Substitutions at a Minibinder's Interface with the Sulfur Carrier Protein ThiS

A binder for the sulfur carrier protein ThiS from Bacteroidota has to solve two chemical problems at once. Part of the chosen site is a nonpolar surface of alanine, leucine and isoleucine side chains, which calls for a greasy partner that shuts out water. Around it lie an exposed strand backbone that can accept a pairing strand, a positively charged arginine, and loops with polar and acidic groups. Everything described here, structures and outcomes alike, was computed; no assay was run, and whether any of these designs binds is unknown.

Target, ThiS: MQAFDNTDTGEHITVHVNDQIHRVQSGYSVSDLIRQLSLEARQGIALAVNSDVIPLSDWNRTLLNDRDHILIIHATQGG

Starting minibinder, 71 residues: GPDETRTVTRIVNLSDENGNFLMRVRITKTTVGGEITLDVDIEREAPDAKLSRELLQELFSDIKDFIDADQ

Predicted starting complex, target first:
Amino acid sequence: MQAFDNTDTGEHITVHVNDQIHRVQSGYSVSDLIRQLSLEARQGIALAVNSDVIPLSDWNRTLLNDRDHILIIHATQGG
Amino acid sequence: GPDETRTVTRIVNLSDENGNFLMRVRITKTTVGGEITLDVDIEREAPDAKLSRELLQELFSDIKDFIDADQ
Repeated sequence: MQAFDNTDTGEHITVHVNDQIHRVQSGYSVSDLIRQLSLEARQGIALAVNSDVIPLSDWNRTLLNDRDHILIIHATQGG
Repeated sequence: GPDETRTVTRIVNLSDENGNFLMRVRITKTTVGGEITLDVDIEREAPDAKLSRELLQELFSDIKDFIDADQ
């Protein structure tokens, strides 16, 4: 507990991306995660959260929860 | 011109272990001037469909193969 008793900013959750642990801010969407990973939608990304395949049109409204398992694949960049 | 567009589509139908339909996923790969865009769309989903881990991994393996097929 911080001595000032203010709500600490930056509450974080843990998610698994391709079996690697990542920390992200609580309230992050799939779009936010993609941005944090420096992946752009136009790079041909397929994504699932737990058992749900998430189409691109749903990325900005799909929120992540603590301990979510995210599977991402993307096209290798040409050249 | 030099910015030719190529679009290739694959349909993946997923069923549970009893052969019951779970989901149809349409995967579209669009290439414009070397830039690849992938669209993954759930065309149809059975009520309360839930993919096992094994089916999800198979689906994503198929998607990966599809992405790599013309690279």

In the modelled starting complex, the binder's third strand ran beside the target, with Ile36 sharing a backbone hydrogen bond with the target's Gly44 and Glu35 forming a salt bridge with its Arg42. The binder's helix covered the nonpolar patch, led by Phe60, which lay against the target's Ala46, Leu47, Ala48, Leu71 and Ile73. Each variant below was compared with the best design so far, called the baseline.

The first variant carried Met23→Arg, in the binder's second strand. It came out ahead in the prediction and became the new baseline. Met23 had made no lasting contact, and Arg23 only grazed the target's Ser51 and Val53, so the contacts explain little. One inference is that a positive charge was welcome near the target's acidic Asp52.

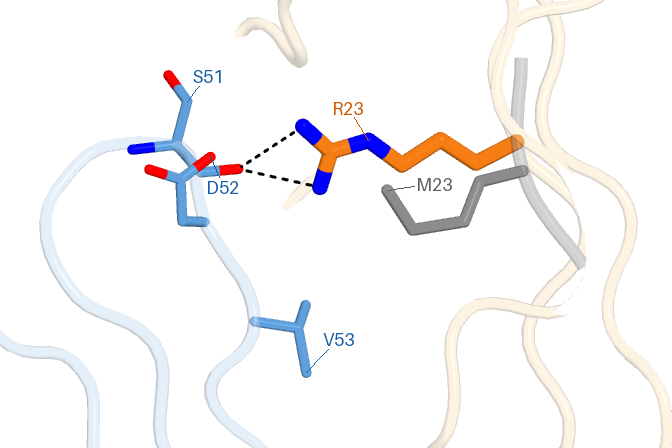
Met23→Arg, with the old side chain in gray, the new one in orange, and the target's Ser51, Asp52 and Val53 in blue. Throughout, dashed lines are the polar contacts of just the one model drawn; only those that persist from model to model count as bonds in the text.

Next came Ile36→Leu + Leu59→Ile + Ile63→Tyr, one substitution in the third strand and two in the helix. This variant fell far behind in the prediction, and the baseline stayed. Before the change, Ile36 had paired through its backbone with the target's Arg42 and Gly44 and rested on Ala75; Leu59 had lightly touched Val53, and Ile63 had covered Ala46 and Ile73. The model gave no trustworthy placement for the variant, so its new contacts cannot be read. Tyrosine's extra size and polarity may have suited the nonpolar patch poorly, but the three changes cannot be separated.

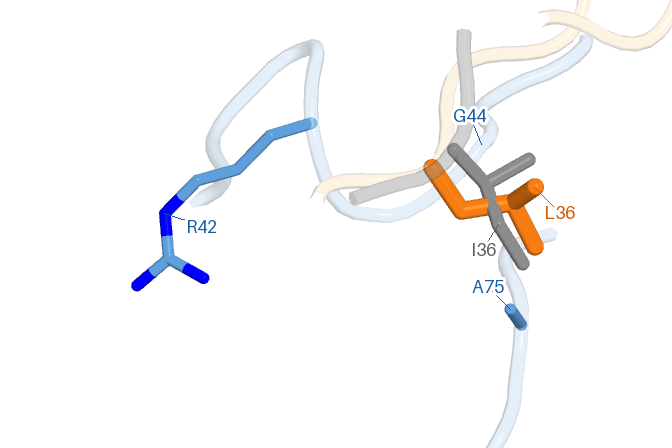
Ile36→Leu, laid onto the earlier design's pose, near the target's Arg42, Gly44 and Ala75.

Thr37→Leu, in the third strand, was tried alone. Predicted affinity rose, and Leu37 was carried forward. Thr37 had held no lasting contact, whereas Leu37 settled against the target's Ala41. Leucine offers more nonpolar surface than threonine, which probably favored that contact. Elsewhere, the side chain of the binder's Asp68 gained a hydrogen bond to the backbone of the target's Thr76.

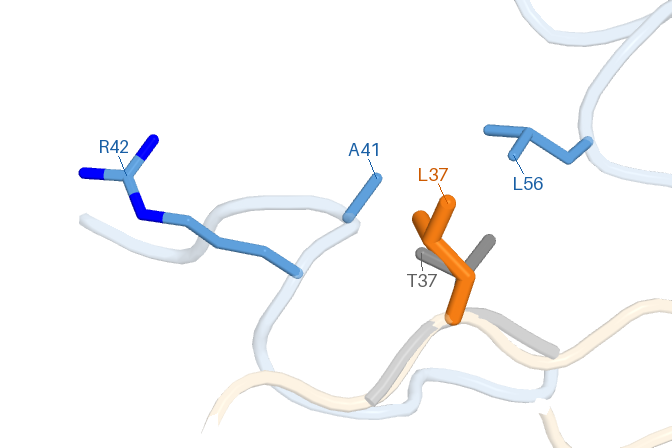
Thr37→Leu beside the target's Ala41, Arg42 and Leu56.

Another variant made a single change in the middle of the helix, Phe60→Leu. Predicted affinity fell, and phenylalanine was kept. Leu60 still reached the target's Leu71 and Ile73 but lost Ala46, Leu47 and Ala48. The likely reason is size: leucine is smaller than phenylalanine and has no aromatic ring to spread over the patch. New contacts elsewhere, including a salt bridge between the binder's Arg23 and the target's Asp52, did not make up for it in the prediction.

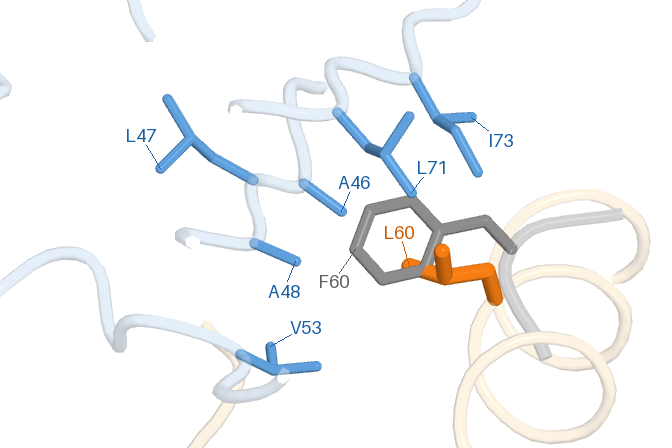
Phe60→Leu over the target's Ala46, Leu47, Ala48, Val53, Leu71 and Ile73.

At the end of the helix and just beyond it, Ile67→Ala + Asp68→Glu + Asp70→Pro were combined. The prediction put this variant level with the baseline, which was retained. Ile67 had lain against the target's Ile73 and Ala75, while Ala67 only brushed Ala75. Glu68 kept the hydrogen bond to Thr76's backbone and also rested on Ala75; residue 70 touched nothing before or after. Ile36 shifted toward the target's Thr76 and Gln77, giving up its backbone bond with Arg42. Gains and losses may have offset one another, though the mixture hides each share.

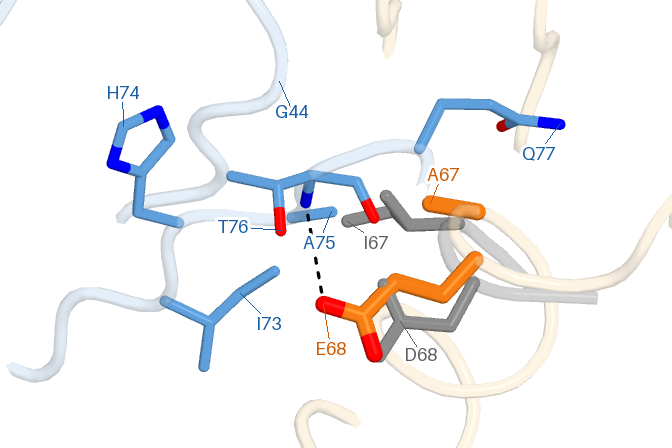
Ile67→Ala and Asp68→Glu near the target's Gly44, Ile73, His74, Ala75, Thr76 and Gln77.

Leu38→Asp + Asp41→Leu + Leu59→Gln changed two positions in the third strand and one in the helix. The variant came out far behind in the prediction, and none of it was kept. Leu38 had been pressed against the target's Gly44, Ile45 and Ala46, while Asp41 and Leu59 had made only slight contact with Pro55 and Val53. The variant's own pose was too uncertain to interpret. A charged aspartate is a poor match for the nonpolar surroundings of position 38, which may be part of the answer, but the other two changes came with it.

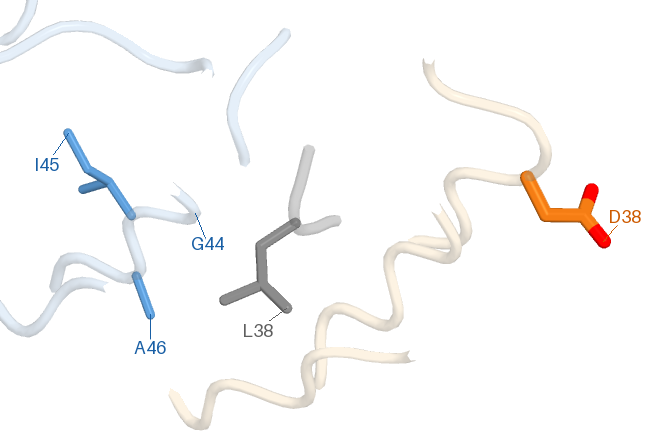
Leu38→Asp, laid onto the earlier design's pose, near the target's Gly44, Ile45 and Ala46.

A gentler set, Ile36→Val + Val40→Ile + Leu51→Ile, exchanged nonpolar residues for one another. Predicted affinity was essentially unchanged, so the baseline stood. Val36 kept the backbone bonds with the target's Arg42 and Gly44, and residue 51 kept its own backbone bond to Ser51. Ile40 still covered Val53 and added Ala46. The similar character of the side chains probably explains why so little moved.

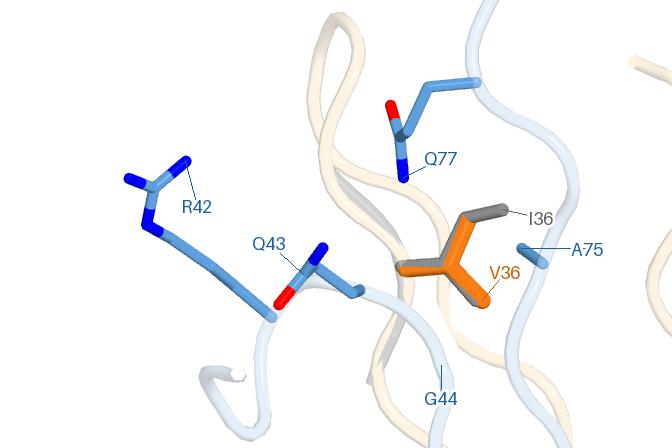
Ile36→Val beside the target's Arg42, Gln43, Gly44, Ala75 and Gln77.

Gln57→Lys, in the helix, was tested by itself. It made no real difference to the prediction and was not carried forward. Neither glutamine nor lysine held a lasting contact with the target here, which fits the flat result.

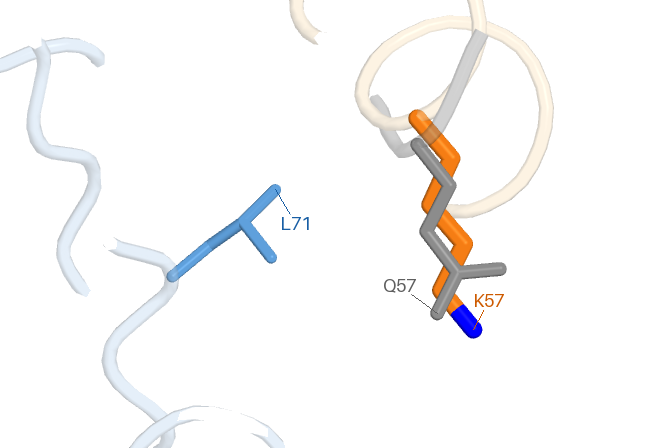
Gln57→Lys near the target's Leu71.

Position 36 was then given a much larger aromatic side chain, Ile36→Trp. Predicted affinity dropped sharply, and isoleucine stayed. In the baseline, Ile36 paired with the backbone of the target's Arg42 and Gly44 and nestled against Gly44. With Trp36 the model offered no dependable pose, so the loss cannot be traced contact by contact; tryptophan's bulk beside the pairing strand is a plausible cause.

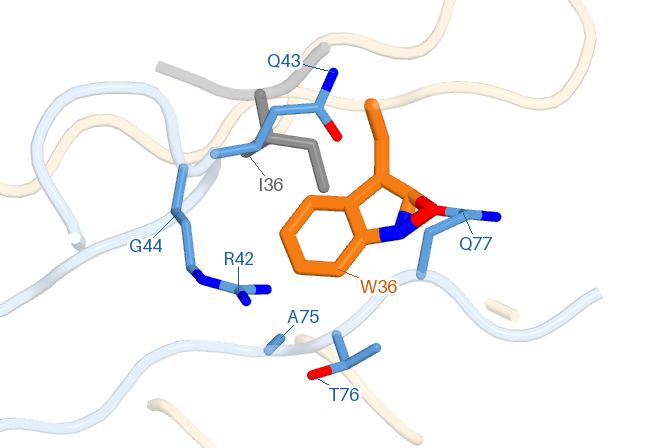
Ile36→Trp near the target's Arg42, Gln43, Gly44, Ala75, Thr76 and Gln77.

Glu35→Arg + Asp41→Glu + Phe60→Leu joined two strand changes to the helix substitution tried earlier. The variant landed far behind the baseline in the prediction, and the baseline was kept. Glu35 had formed a salt bridge with the target's Arg42; Arg35 merely skimmed Gln43, as might be expected when two positive charges face each other. Glu41, like Asp41, only grazed Pro55, and Leu60 again lost Ala46, Leu47 and Ala48. Phe60→Leu alone had cost less, so something else in the combination probably added to the drop.

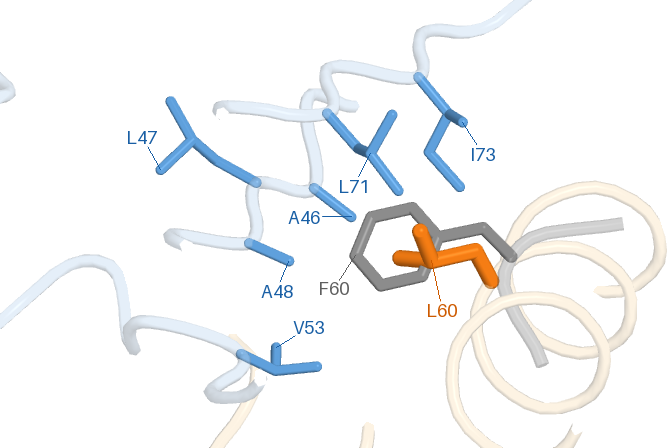
Phe60→Leu over the target's Ala46, Leu47, Ala48, Val53, Leu71 and Ile73.

Val12→Ile + Glu45→Lys + Gln57→Lys changed the first strand, the third strand and the helix. The combination came out ahead in the prediction, and all three substitutions entered the baseline. Residue 12 touched nothing before or after. Lys45 came into slight contact with the target's Asp52, while Lys57 formed a salt bridge with Asp19 and lay along Leu71. Placing positive charge near acidic residues is a reasonable explanation, but Lys57 alone had changed nothing, so the credit cannot be assigned. The binder's Arg53 also gained a hydrogen bond to the target's His69.

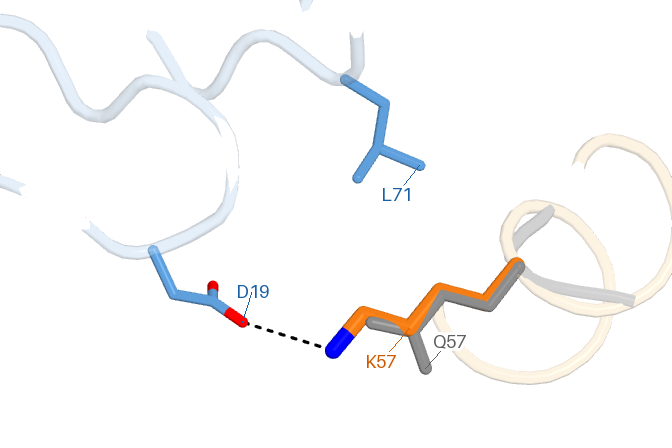
Gln57→Lys with the target's Asp19 and Leu71.

Arg24→Gln + Asp41→Glu + Ile67→Ala followed, in the second strand, third strand and helix. Predicted affinity rose again, and all three were carried forward. Residue 24 had no target contact in either form, and Glu41 only grazed the target's Pro55. Ala67 kept Ala75 but gave up Ile73, which the binder's Lys64 now covered; Ile63 let go of Ala46. These modest shifts do not explain the gain, and no single substitution can be credited.

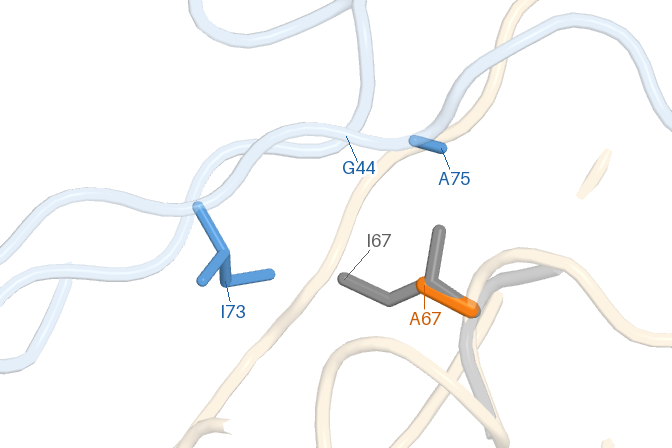
Ile67→Ala near the target's Gly44, Ile73 and Ala75.

Asp68→Glu, near the end of the helix, now appeared alone. It came out behind in the prediction, and aspartate was kept. Glu68 preserved the hydrogen bond to Thr76's backbone and added contact with Ala75. Yet Ile36 moved toward the target's Ala75, Thr76 and Gln77, losing its backbone bond with Arg42, and Glu35 lost its salt bridge to that same arginine. Glutamate's extra length may have disturbed this arrangement.

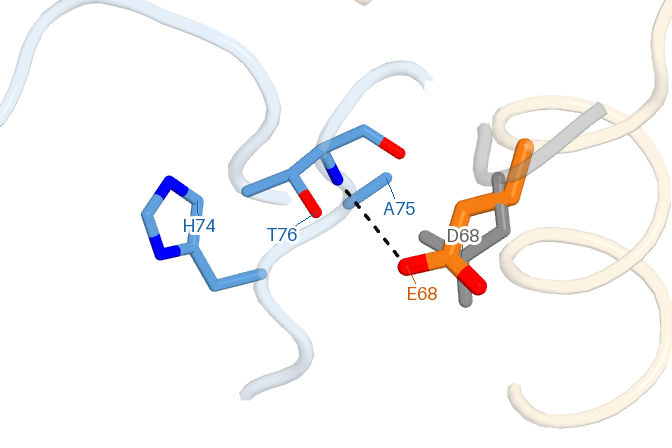
Asp68→Glu beside the target's His74, Ala75 and Thr76.

Leu38→Asn placed a polar amide in the third strand. Predicted affinity fell steeply, and leucine remained. Leu38 had been lying against the target's Gly44 and Ile45, but the model found no reliable position for the variant. Asparagine, though uncharged, is still polar, and so probably a poor replacement for leucine in this nonpolar spot.

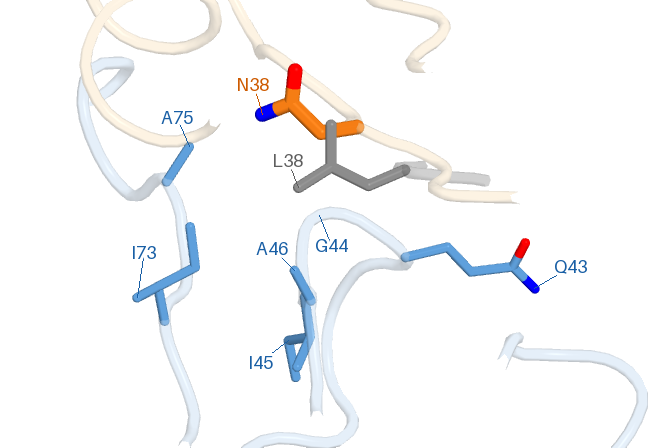
Leu38→Asn near the target's Gln43, Gly44, Ile45, Ala46, Ile73 and Ala75.

In the helix, Arg53→Lys exchanged one positive side chain for another. The prediction barely moved, and the baseline was unchanged. Arg53 had hydrogen-bonded to the target's His69 and rested against it; Lys53 kept neither contact. The inference is that this contact counted for little in the computed result.

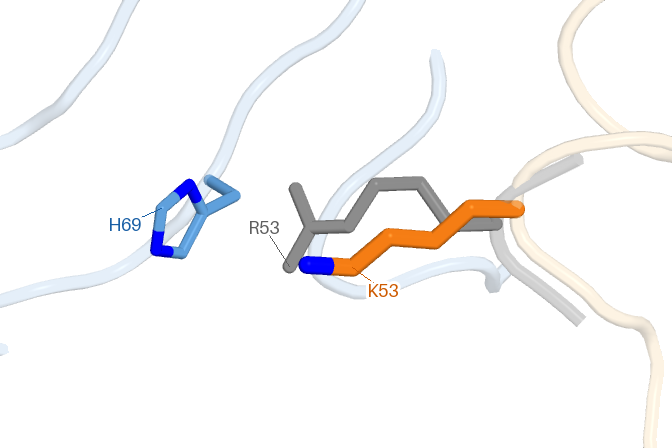
Arg53→Lys near the target's His69.

Ile36→Tyr returned to the pairing strand with an aromatic residue that also carries a hydroxyl. This variant fell far behind in the prediction, and isoleucine was retained. Tyr36 kept the backbone bonds with the target's Arg42 and Gly44, and it even gained contacts with Ala75 and Gln77, including a side-chain hydrogen bond to Gln77's backbone. Ala67 lost its contact with Ala75. The contact list alone does not account for so large a drop; tyrosine's bulk is a possible cause.

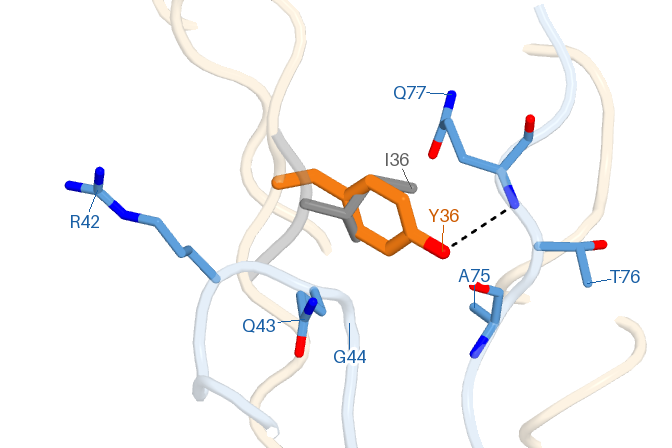
Ile36→Tyr near the target's Arg42, Gln43, Gly44, Ala75, Thr76 and Gln77.

Asp62→Glu, in the helix, lengthened an acidic side chain. It ran even with the baseline in the prediction and was not adopted. Neither residue touched the target, and the charge was the same, which agrees with the result.

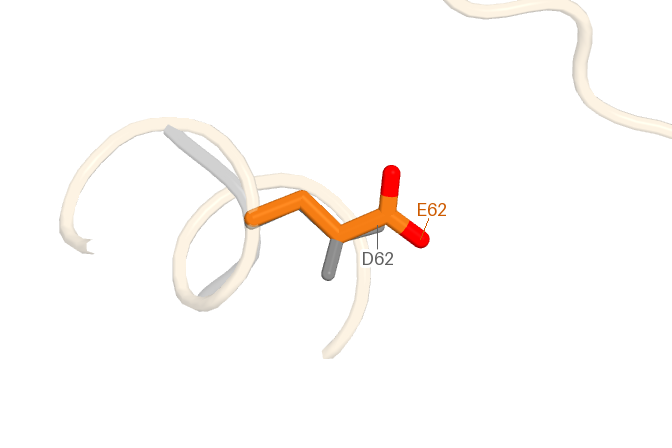
Asp62→Glu, with no target residue close enough to be drawn.

The overall best was therefore the baseline that combined Met23→Arg, Thr37→Leu, Val12→Ile, Glu45→Lys, Gln57→Lys, Arg24→Gln, Asp41→Glu and Ile67→Ala. It was predicted to bind far better than the starting design.

Best design: GPDETRTVTRIINLSDENGNFLRQVRITKTTVGGEILLDVEIERKAPDAKLSRELLKELFSDIKDFADADQ

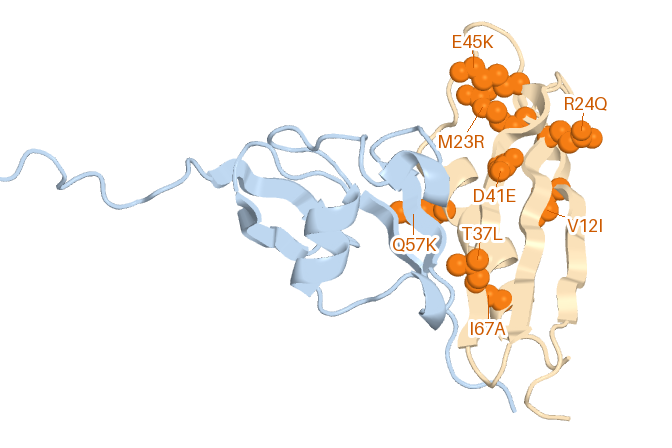
The whole final complex, with the target in pale blue, the binder in pale orange, and the side chains that differ from the start shown as orange spheres.

What this target wants from a binder, as far as the predictions show, is a nonpolar core held in place by a paired strand and a few well-placed charges. At position 36 they favor a compact, branched side chain: isoleucine served throughout, and valine was tolerated in a mixed variant, whereas tryptophan and tyrosine were each heavily penalized. Position 38 favors leucine, facing the target's Gly44 and Ile45; asparagine alone was very costly, and aspartate appeared in a combination that fared just as badly. Position 60 favors phenylalanine, broad enough to cover the patch from Ala46 to Ala48 along with Leu71 and Ile73. Leucine at position 37, against Ala41, was favored on its own.

Charge matters around the edges. Glutamate at position 35 suits the target's Arg42, and the reversal to arginine appeared only in a variant that did far worse, so its own cost is unknown. Arginine at position 23 was favored alone, while lysines at 45 and 57, near Asp52 and Asp19, were favored only as part of a set. Aspartate at 68 holds Thr76's backbone, and glutamate there was worse alone, though level within an earlier mixture. Alanine at 67 seems acceptable, having appeared in one level and one improved combination. Positions 53 and 62 tolerated the conservative changes tried. The predictions advise most strongly against bulky aromatics at 36, polar groups at 38, and a smaller side chain at 60.